# Fitting a nanobody to a rhodanese-like domain

How can a binder hold a surface that mixes greasy and charged side chains? On this rhodanese-like domain-containing protein from Bacillota, methionine, valine and isoleucine lie among histidines, an arginine and a glutamate. Covering nonpolar groups releases ordered water, but covering polar ones costs energy unless they find new partners.

The target sequence: MGIFSNLFNRTDINTAVEEYRNNPGAYLIDVRTGPEYEAGHIEGSINVPLHSIHFIVNHVRDIEAPLYVYCQSGARSGQATSMIKEMGFKNVKNIGGVNRYKGTLVR

The starting nanobody: QVQLVESGGGLVQVGGSLRLSCVVSGSVPNMLLMGWYRQAPGKRREMVADIIRKGTAFYAGSVKGRFTISRDNAKKTSYLQMNNVKPEDTGVYYCRLVSNGEYWGQGTQVTVSS

Computed backbone of the complex, before any changes:
């Protein structure tokens, strides 16, 4: 993975959350389950679980809006990113897992 | 002006089949999601099926395995194939489109009789 670090267009979650906080037009998307989200999540994130990822359109309709997508460890956020792009969203970033986030989680 | 026109509703016997169609007229910039929702008397409108641009479909648990949603992007049309219908499938079925906004059809009645 080191020599292909940009192969899946992944961004460091700590940098990405800072970018999100500095951009009022951006969205932070937690694709974990409802219970995982309720147990602790990054402040400002919207929970759109992977199994119902199509509900993202209830939160975002601007296909140009930057979407930062995270899960627990990175696997689900990759799948979610692919599906969101297949819907027509143009600015979707897989930022990996919340397990690498160094900030405080909220409930 | 964007309009969604449902067709194909009506009376169907328990265990039977019915096919609903929804045609989008007018100009929309993106068709992110097309879907079907239903409302039974005295109940809230609920999701039945959704389909994204590339054709991945999502279903309510109560219809999974019995209903199939599809879309034809060139015709701006979605279809709901309802198989093995049950009395609890009775209701008004609404077409939904999400693009630059959210659009709904007028609804088509589906009545499942024994």
């Amino acid at each position: 993975m080191g020599i292909f670090s940009n192969l899946f267009n992944r961004t460091d979650i700590n940098t990405a959350v800072e970018e999100y906080r500095n951009n009022p037009g951006a969205y932070l998307i937690d694709v974990r389950t409802g219970p995982e989200y309720e147990a602790g999540h990054i402040e400002g994130s919207i929970n759109v679980p992977l199994h119902s990822i199509h509900f993202i359109v209830n939160h975002v309709r601007d296909i140009e809006a930057p979407l930062y997508v995270y899960c627990q460890s990175g696997a689900r956020s990759g799948q979610a990113t692919s599906m969101i792009k297949e819907m027509g969203f143009k600015n979707v970033k897989n930022i990996g897992g919340v397990n690498r986030y160094k900030g405080t989680l909220v409930r | 002006q964007v309009q969604l026109v449902e067709s194909g509703g009506g009376l169907v016997q328990v265990g039977g089949s019915l096919r609903l169609s929804c045609v989008v007229s007018g100009s929309v910039p993106n068709m992110l999601l097309m879907g079907w929702y239903r409302q039974a008397p005295g109940k809230r409108r609920e999701m039945v099926a959704d389909i994204i641009r590339k054709g991945t479909a999502f279903y309510a648990g109560s219809v999974k395995g019995r209903f199939t949603i599809s879309r034809d992007n060139a015709k701006k049309t979605s279809y709901l194939q309802m198989n093995n219908v049950k009395p609890e499938d009775t209701g008004v079925y609404y077409c939904r489109l999400v693009s630059n906004g959210e659009y709904w059809g007028q609804g088509t009645q589906v009545t499942v009789s024994s």

Residues are numbered sequentially along each chain, not by an antibody scheme. All structures and binding effects here, however believable, are computed rather than measured.

The site comprises the target's helical Ile53, His54, Val57, Met83, Glu86 and Met87, plus His51, Ser52, Arg61, Ile63 and Phe89 in loops. The nanobody meets it with its binding loops, CDR1, CDR2 and CDR3.

## Round 1: Position 58

Under lysine in place of the binder's Phe58, predicted binding is far worse. The CDR2 phenylalanine rests against the target's His54 and Met83, whereas the variant has no reliable pose. A flexible, charged chain is probably a poor substitute for a flat ring here.

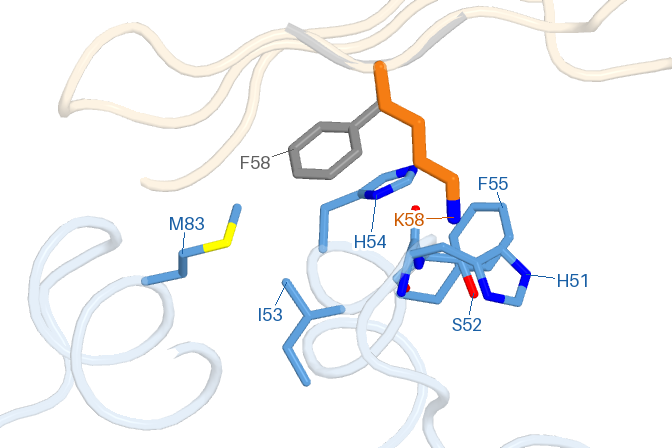
Lysine in place of Phe58, laid onto the earlier pose near the target's His54 and Met83, with the old side chain gray, the new one orange and target residues blue. Only one of the repeated predictions is pictured each time, with dashes for its possible hydrogen bonds; the text counts only contacts that most of the models share.

## Round 2: Positions 50, 58 and 102

Predicted binding deteriorates sharply after putting glycine in place of the binder's Asp50 and tyrosine in place of both Phe58 and Glu102. Asp50, in CDR2, hydrogen-bonds to the target's His54, which a glycine has no side chain to do; Glu102, in CDR3, only grazes the target's Arg61. No dependable pose emerges, and no single replacement can be blamed.

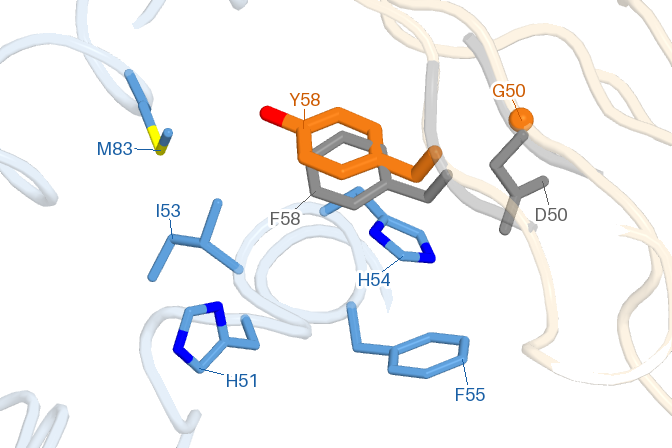
Tyrosine in place of Phe58 and glycine in place of Asp50, near the target's His51, His54 and Met83.

## Round 3: Positions 54 and 58

Glycine in place of Lys54 and tryptophan in place of Phe58 modify the binder's CDR2, and its predicted affinity rises. The lysine's packing on the target's Glu86 gives way to a backbone-to-backbone hydrogen bond. Tryptophan keeps the contacts with the target's His54 and Met83, reaches Ile53 and hydrogen-bonds to the His51 backbone. Its broader ring and NH donor plausibly help, though either replacement could contribute. Both are carried forward.

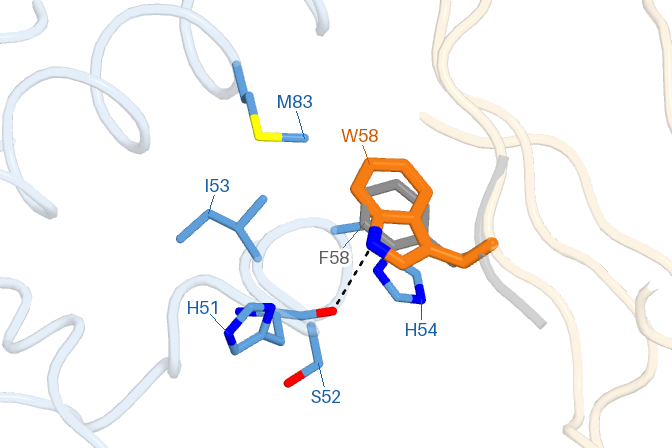
Tryptophan in place of Phe58, beside the target's His51, Ile53, His54 and Met83.

## Round 4: Positions 33 and 54

With tyrosine in place of Leu33 and proline in place of Gly54, the binder is predicted to fall far short of the best design so far. Leu33, in CDR1, lies against the target's His54 and Val57, where tyrosine may be too bulky. Proline restricts the backbone and lacks an amide hydrogen, which could disrupt the bond to the target's Glu86. Without a trustworthy pose, both remain conjectures.

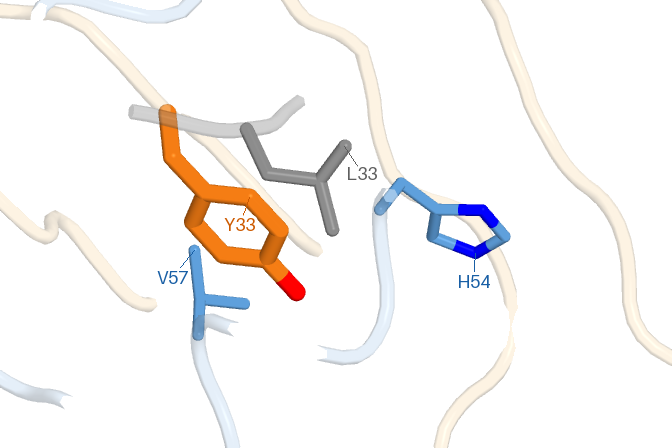
Tyrosine in place of Leu33, near the target's His54 and Val57.

## Round 5: Position 53

The thing to know about glycine in place of the binder's Arg53 is that it strengthens the modelled interaction. By now this CDR2 arginine only brushes the target's Glu86, Met87 and Gly88; glycine brushes just Glu86. Elsewhere, the binder's Asp50 and Arg96 lose hydrogen bonds to the target's His54 and Asn58, and its Asn30 loosens from Ile63. The contacts do not explain the gain, though glycine may let the loop relax. It is kept.

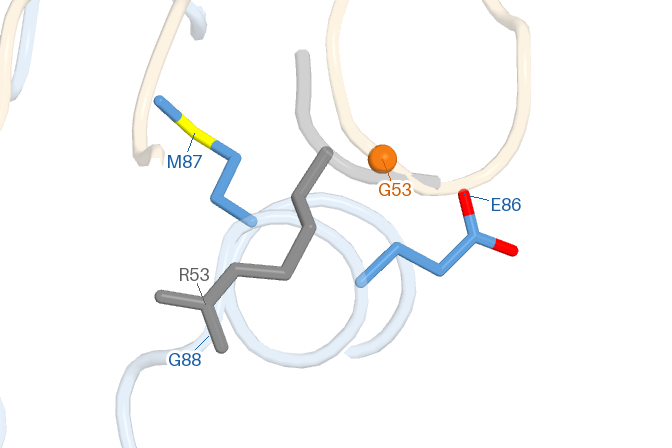
Glycine in place of Arg53, near the target's Glu86, Met87 and Gly88.

## Round 6: Positions 32 and 98

Under glutamate in place of both Leu32 and Val98 of the binder, computed binding is much worse. Leu32, in CDR1, nestles against the target's Val57, Arg61, Ile63 and Phe89, while Val98, in CDR3, meets Val57 and Arg61. The variant cannot be placed with confidence. Although arginine might seem to invite an acid, stripping water from carboxylates on this largely nonpolar patch probably costs too much.

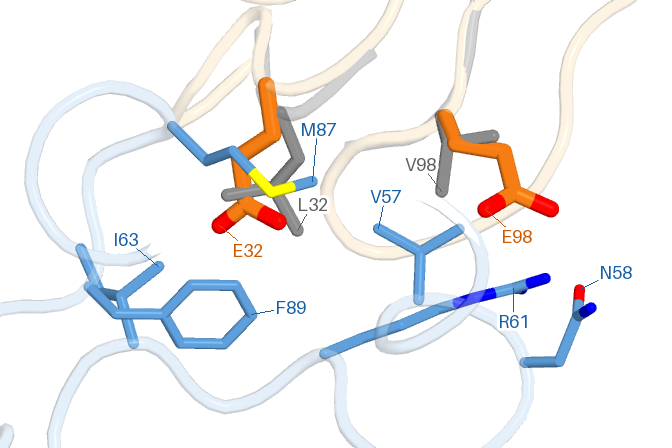
Glutamate in place of Leu32 and Val98, laid onto the earlier pose near the target's Val57, Arg61, Ile63 and Phe89.

## Round 7: Position 32

Modelled binding deteriorates steeply after putting aspartate in place of the binder's Leu32, and no credible pose remains. Aspartate is branched like leucine but charged, so the target's Val57, Ile63 and Phe89 likely need a nonpolar partner. An acid at this position alone is enough to undo the modelled complex.

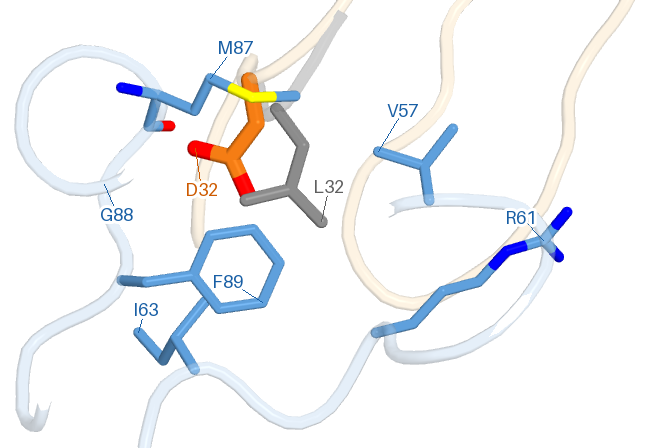
Aspartate in place of Leu32, laid onto the earlier pose near the target's Val57, Arg61, Ile63 and Phe89.

## Round 8: Positions 29, 30 and 101

Lysine in place of Pro29, serine in place of Asn30 and aspartate in place of Gly101 modify the binder, and its expected affinity rises. In CDR1, Ser30 settles against the target's Ile63, which asparagine only skimmed, and Lys29 gains a light touch there. Asp101, in CDR3, stays at the fringe of the target's Arg61. Closer packing or charge attraction may help, but the credit cannot be divided. All three are carried forward.

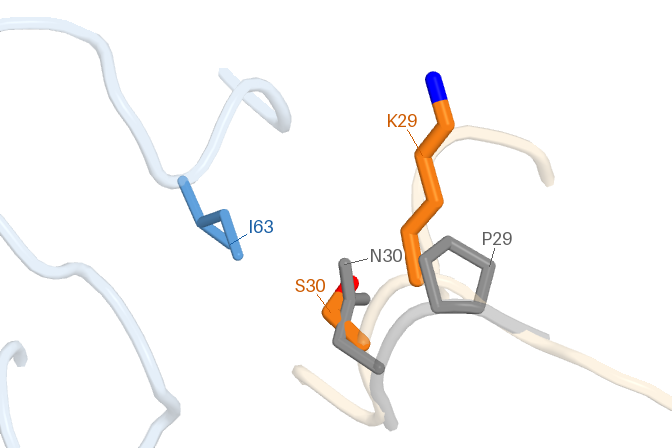
Serine in place of Asn30 and lysine in place of Pro29, near the target's Ile63.

## Round 9: Positions 33, 52 and 53

With methionine in place of Leu33, phenylalanine in place of Ile52 and lysine in place of Gly53, the binder is predicted to badly underperform the best design so far. Met33 keeps the target's Val57 but loses His54. In CDR2, Phe52 keeps the target's Met87 but trades Met83 for His54 and Val57, and Lys53 hardly reaches Met87. Despite some new contacts, the binder's Trp58 loses its bond to the target's His51, and Thr56 leaves Met83. The added bulk may unseat the loop.

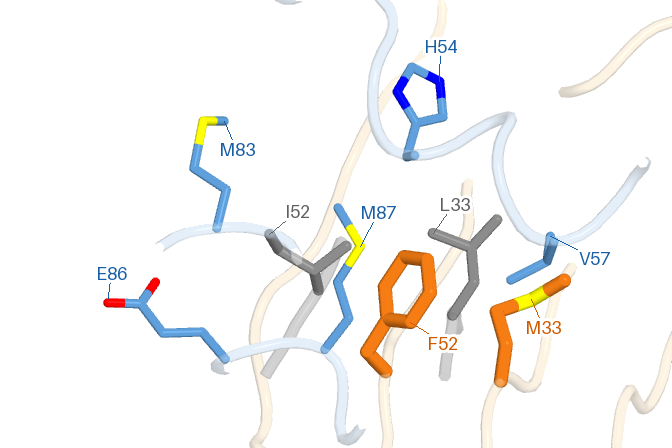
Phenylalanine in place of Ile52 and methionine in place of Leu33, near the target's His54, Val57, Met83 and Met87.

## Round 10: Position 32

The thing to know about phenylalanine in place of the binder's Leu32 is that it weakens the predicted interaction. Leucine now contacts the target's Val57, Arg61, Met87 and Phe89. The ring keeps these and adds Ile63, but the binder's Leu33 loses Val57. Size appears to matter alongside greasiness: a larger residue can touch more while displacing its neighbor.

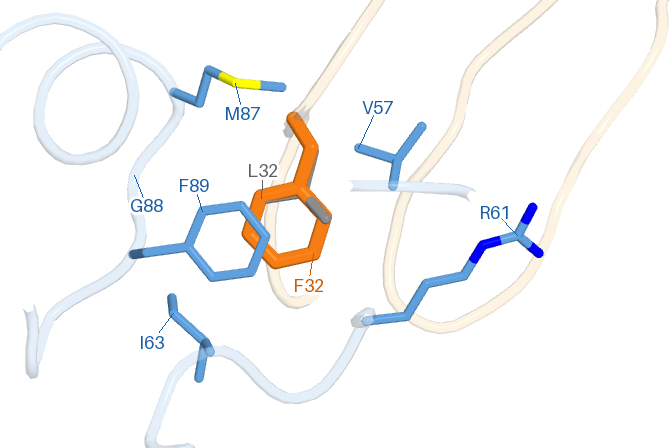
Phenylalanine in place of Leu32, among the target's Val57, Arg61, Ile63, Met87 and Phe89.

## Round 11: Positions 53, 54 and 102

Under aspartate in place of Gly53, lysine in place of Gly54 and glutamine in place of Glu102, the binder's predicted affinity is far worse. Glu102 has come to form a salt bridge with the target's Arg61, which neutral glutamine cannot sustain. Asp53 finds no stable partner, and Lys54 merely skims the target's Glu86. New hydrogen bonds form elsewhere, but the binder's Leu32 and Leu33 leave the target's Val57, and Thr56 leaves Met83. Lost charge pairing and lost packing may both contribute.

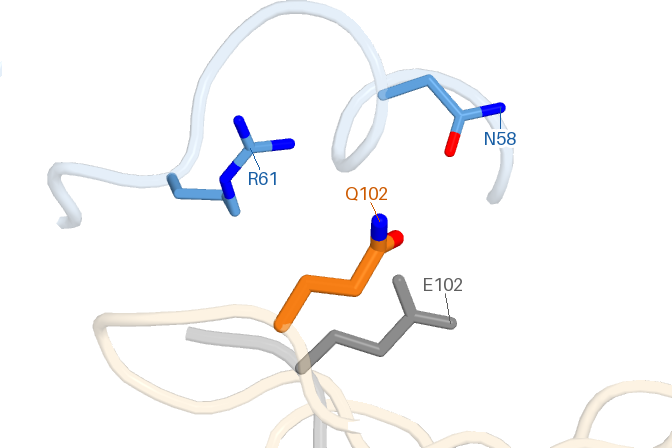
Glutamine in place of Glu102, near the target's Asn58 and Arg61.

## Round 12: Position 32

Predicted binding again deteriorates greatly after putting aspartate in place of the binder's Leu32, this time in the design from round 8. Leucine's packing on the target's Val57, Arg61, Met87 and Phe89 gives way to an uncertain pose. The intervening changes apparently do not make a charge tolerable here.

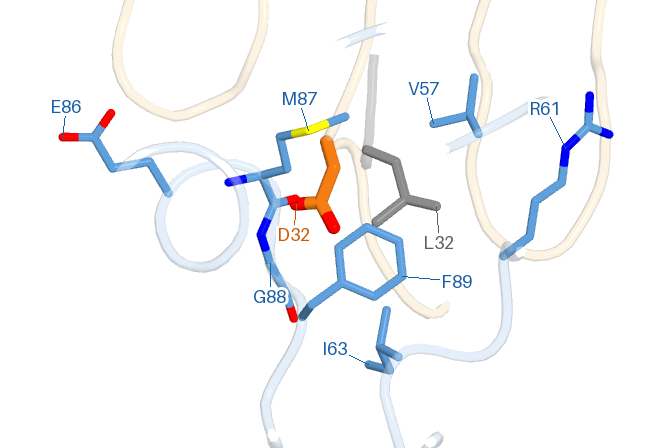
Aspartate in place of Leu32, laid onto the earlier pose near the target's Val57, Arg61, Met87 and Phe89.

## Round 13: Positions 30, 32 and 96

Threonine in place of Ser30, phenylalanine in place of Leu32 and glutamine in place of Arg96 modify the binder, and its computed affinity falls a long way. Thr30 still meets the target's Ile63, while Phe32 gains Ile63 and loses Arg61. In CDR3, Gln96 removes a like charge near the target's Arg61 but makes no lasting contact. Phenylalanine alone cost less, so the other replacements probably add to the loss.

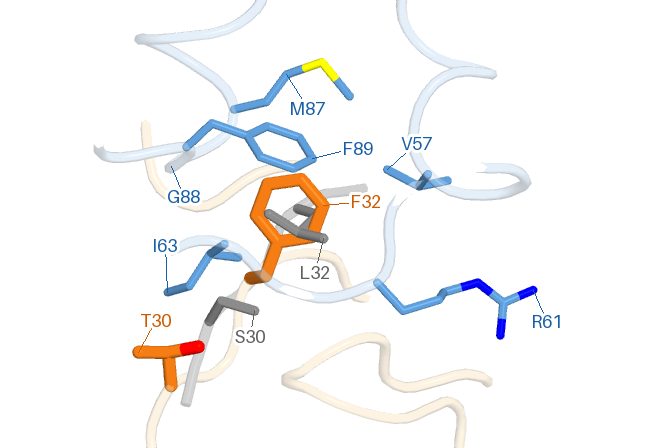
Phenylalanine in place of Leu32 and threonine in place of Ser30, near the target's Val57, Arg61, Ile63 and Phe89.

## Round 14: Positions 53, 56 and 101

With methionine in place of Gly53, valine in place of Thr56 and serine in place of Asp101, the binder is expected to trail the best design so far by a wide margin. Val56, in CDR2, sits on the target's Met83 as threonine did. Met53 only grazes the target's Glu86 and Met87, and Ser101 remains marginal to Arg61. Such similar contacts leave the drop unexplained.

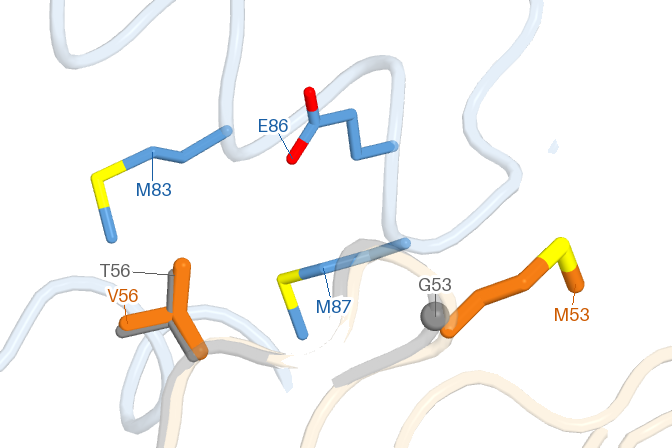
Valine in place of Thr56 and methionine in place of Gly53, near the target's Met83, Glu86 and Met87.

## Round 15: Position 58

The thing to know about glutamine in place of the binder's Trp58 is that it greatly weakens the modelled interaction. Glutamine retains the target's His54 but loses Ile53, Met83 and the bond to the His51 backbone. The binder's Asp50 regains its hydrogen bond to His54, and Ile52 moves against that histidine, without making up the loss. As with lysine, the missing aromatic surface is the likely cause.

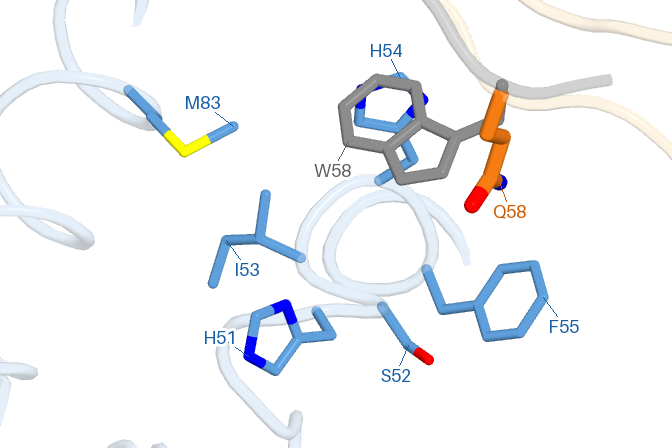
Glutamine in place of Trp58, near the target's His51, Ile53, His54 and Met83.

## Round 16: Positions 30, 33 and 99

Under proline in place of both Ser30 and Leu33, and glycine in place of Ser99, the binder's predicted affinity is far worse. Ser30 and Leu33 cover the target's Ile63, His54 and Val57, while Ser99, in CDR3, scarcely meets Arg61. The prolines may distort CDR1, but the variant has no convincing pose to show it.

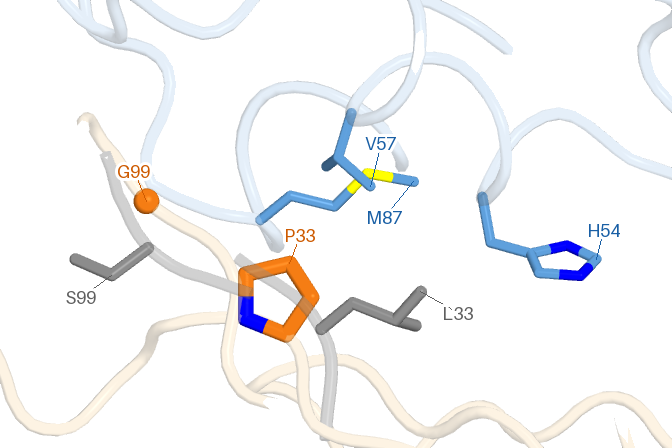
Proline in place of Leu33 and glycine in place of Ser99, near the target's His54, Val57 and Met87.

## What this target wants

The best design overall comes from round 8 and carries Lys29, Ser30, Gly53, Gly54, Trp58 and Asp101. It has a confidently modelled interface and is predicted to bind far better than the start.

Its sequence: QVQLVESGGGLVQVGGSLRLSCVVSGSVKSMLLMGWYRQAPGKRREMVADIIGGGTAWYAGSVKGRFTISRDNAKKTSYLQMNNVKPEDTGVYYCRLVSNDEYWGQGTQVTVSS

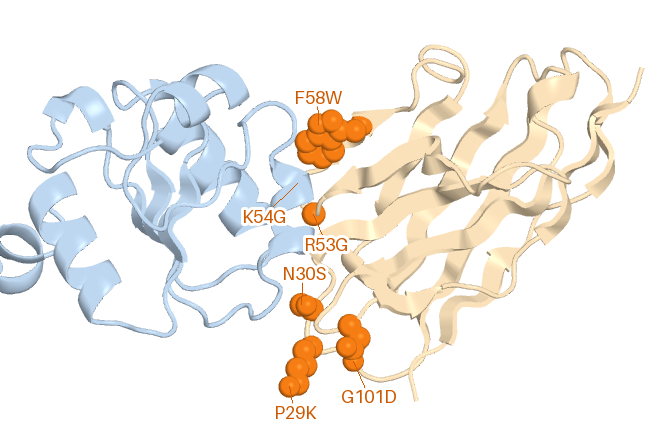
The final complex, with the target pale blue, the binder pale orange and side chains that differ from the start as orange spheres.

The predictions favor a large aromatic residue at binder position 58, with tryptophan covering the target's Ile53, His54 and Met83 and bonding to the His51 backbone. They favor leucine at binder position 32, against the target's Val57, Arg61, Met87 and Phe89, and glycine over arginine at binder position 53.

Other preferences are less certain, because those positions change only in combination. The binder's aliphatic Leu33, Ile52 and Val98 cover the target's Val57 and methionines, its small Ser30 and Thr56 meet Ile63 and Met83, and its Asp50 rests on His54. Gly54 keeps CDR2 compact, and Glu102 pairs with the target's Arg61.

The predictions argue against acids or extra bulk at binder position 32, flexible polar chains at 58 and, more tentatively, prolines at 30, 33 or 54. They favor closely fitted nonpolar side chains in the middle of the site, with charge pairing left to its edge.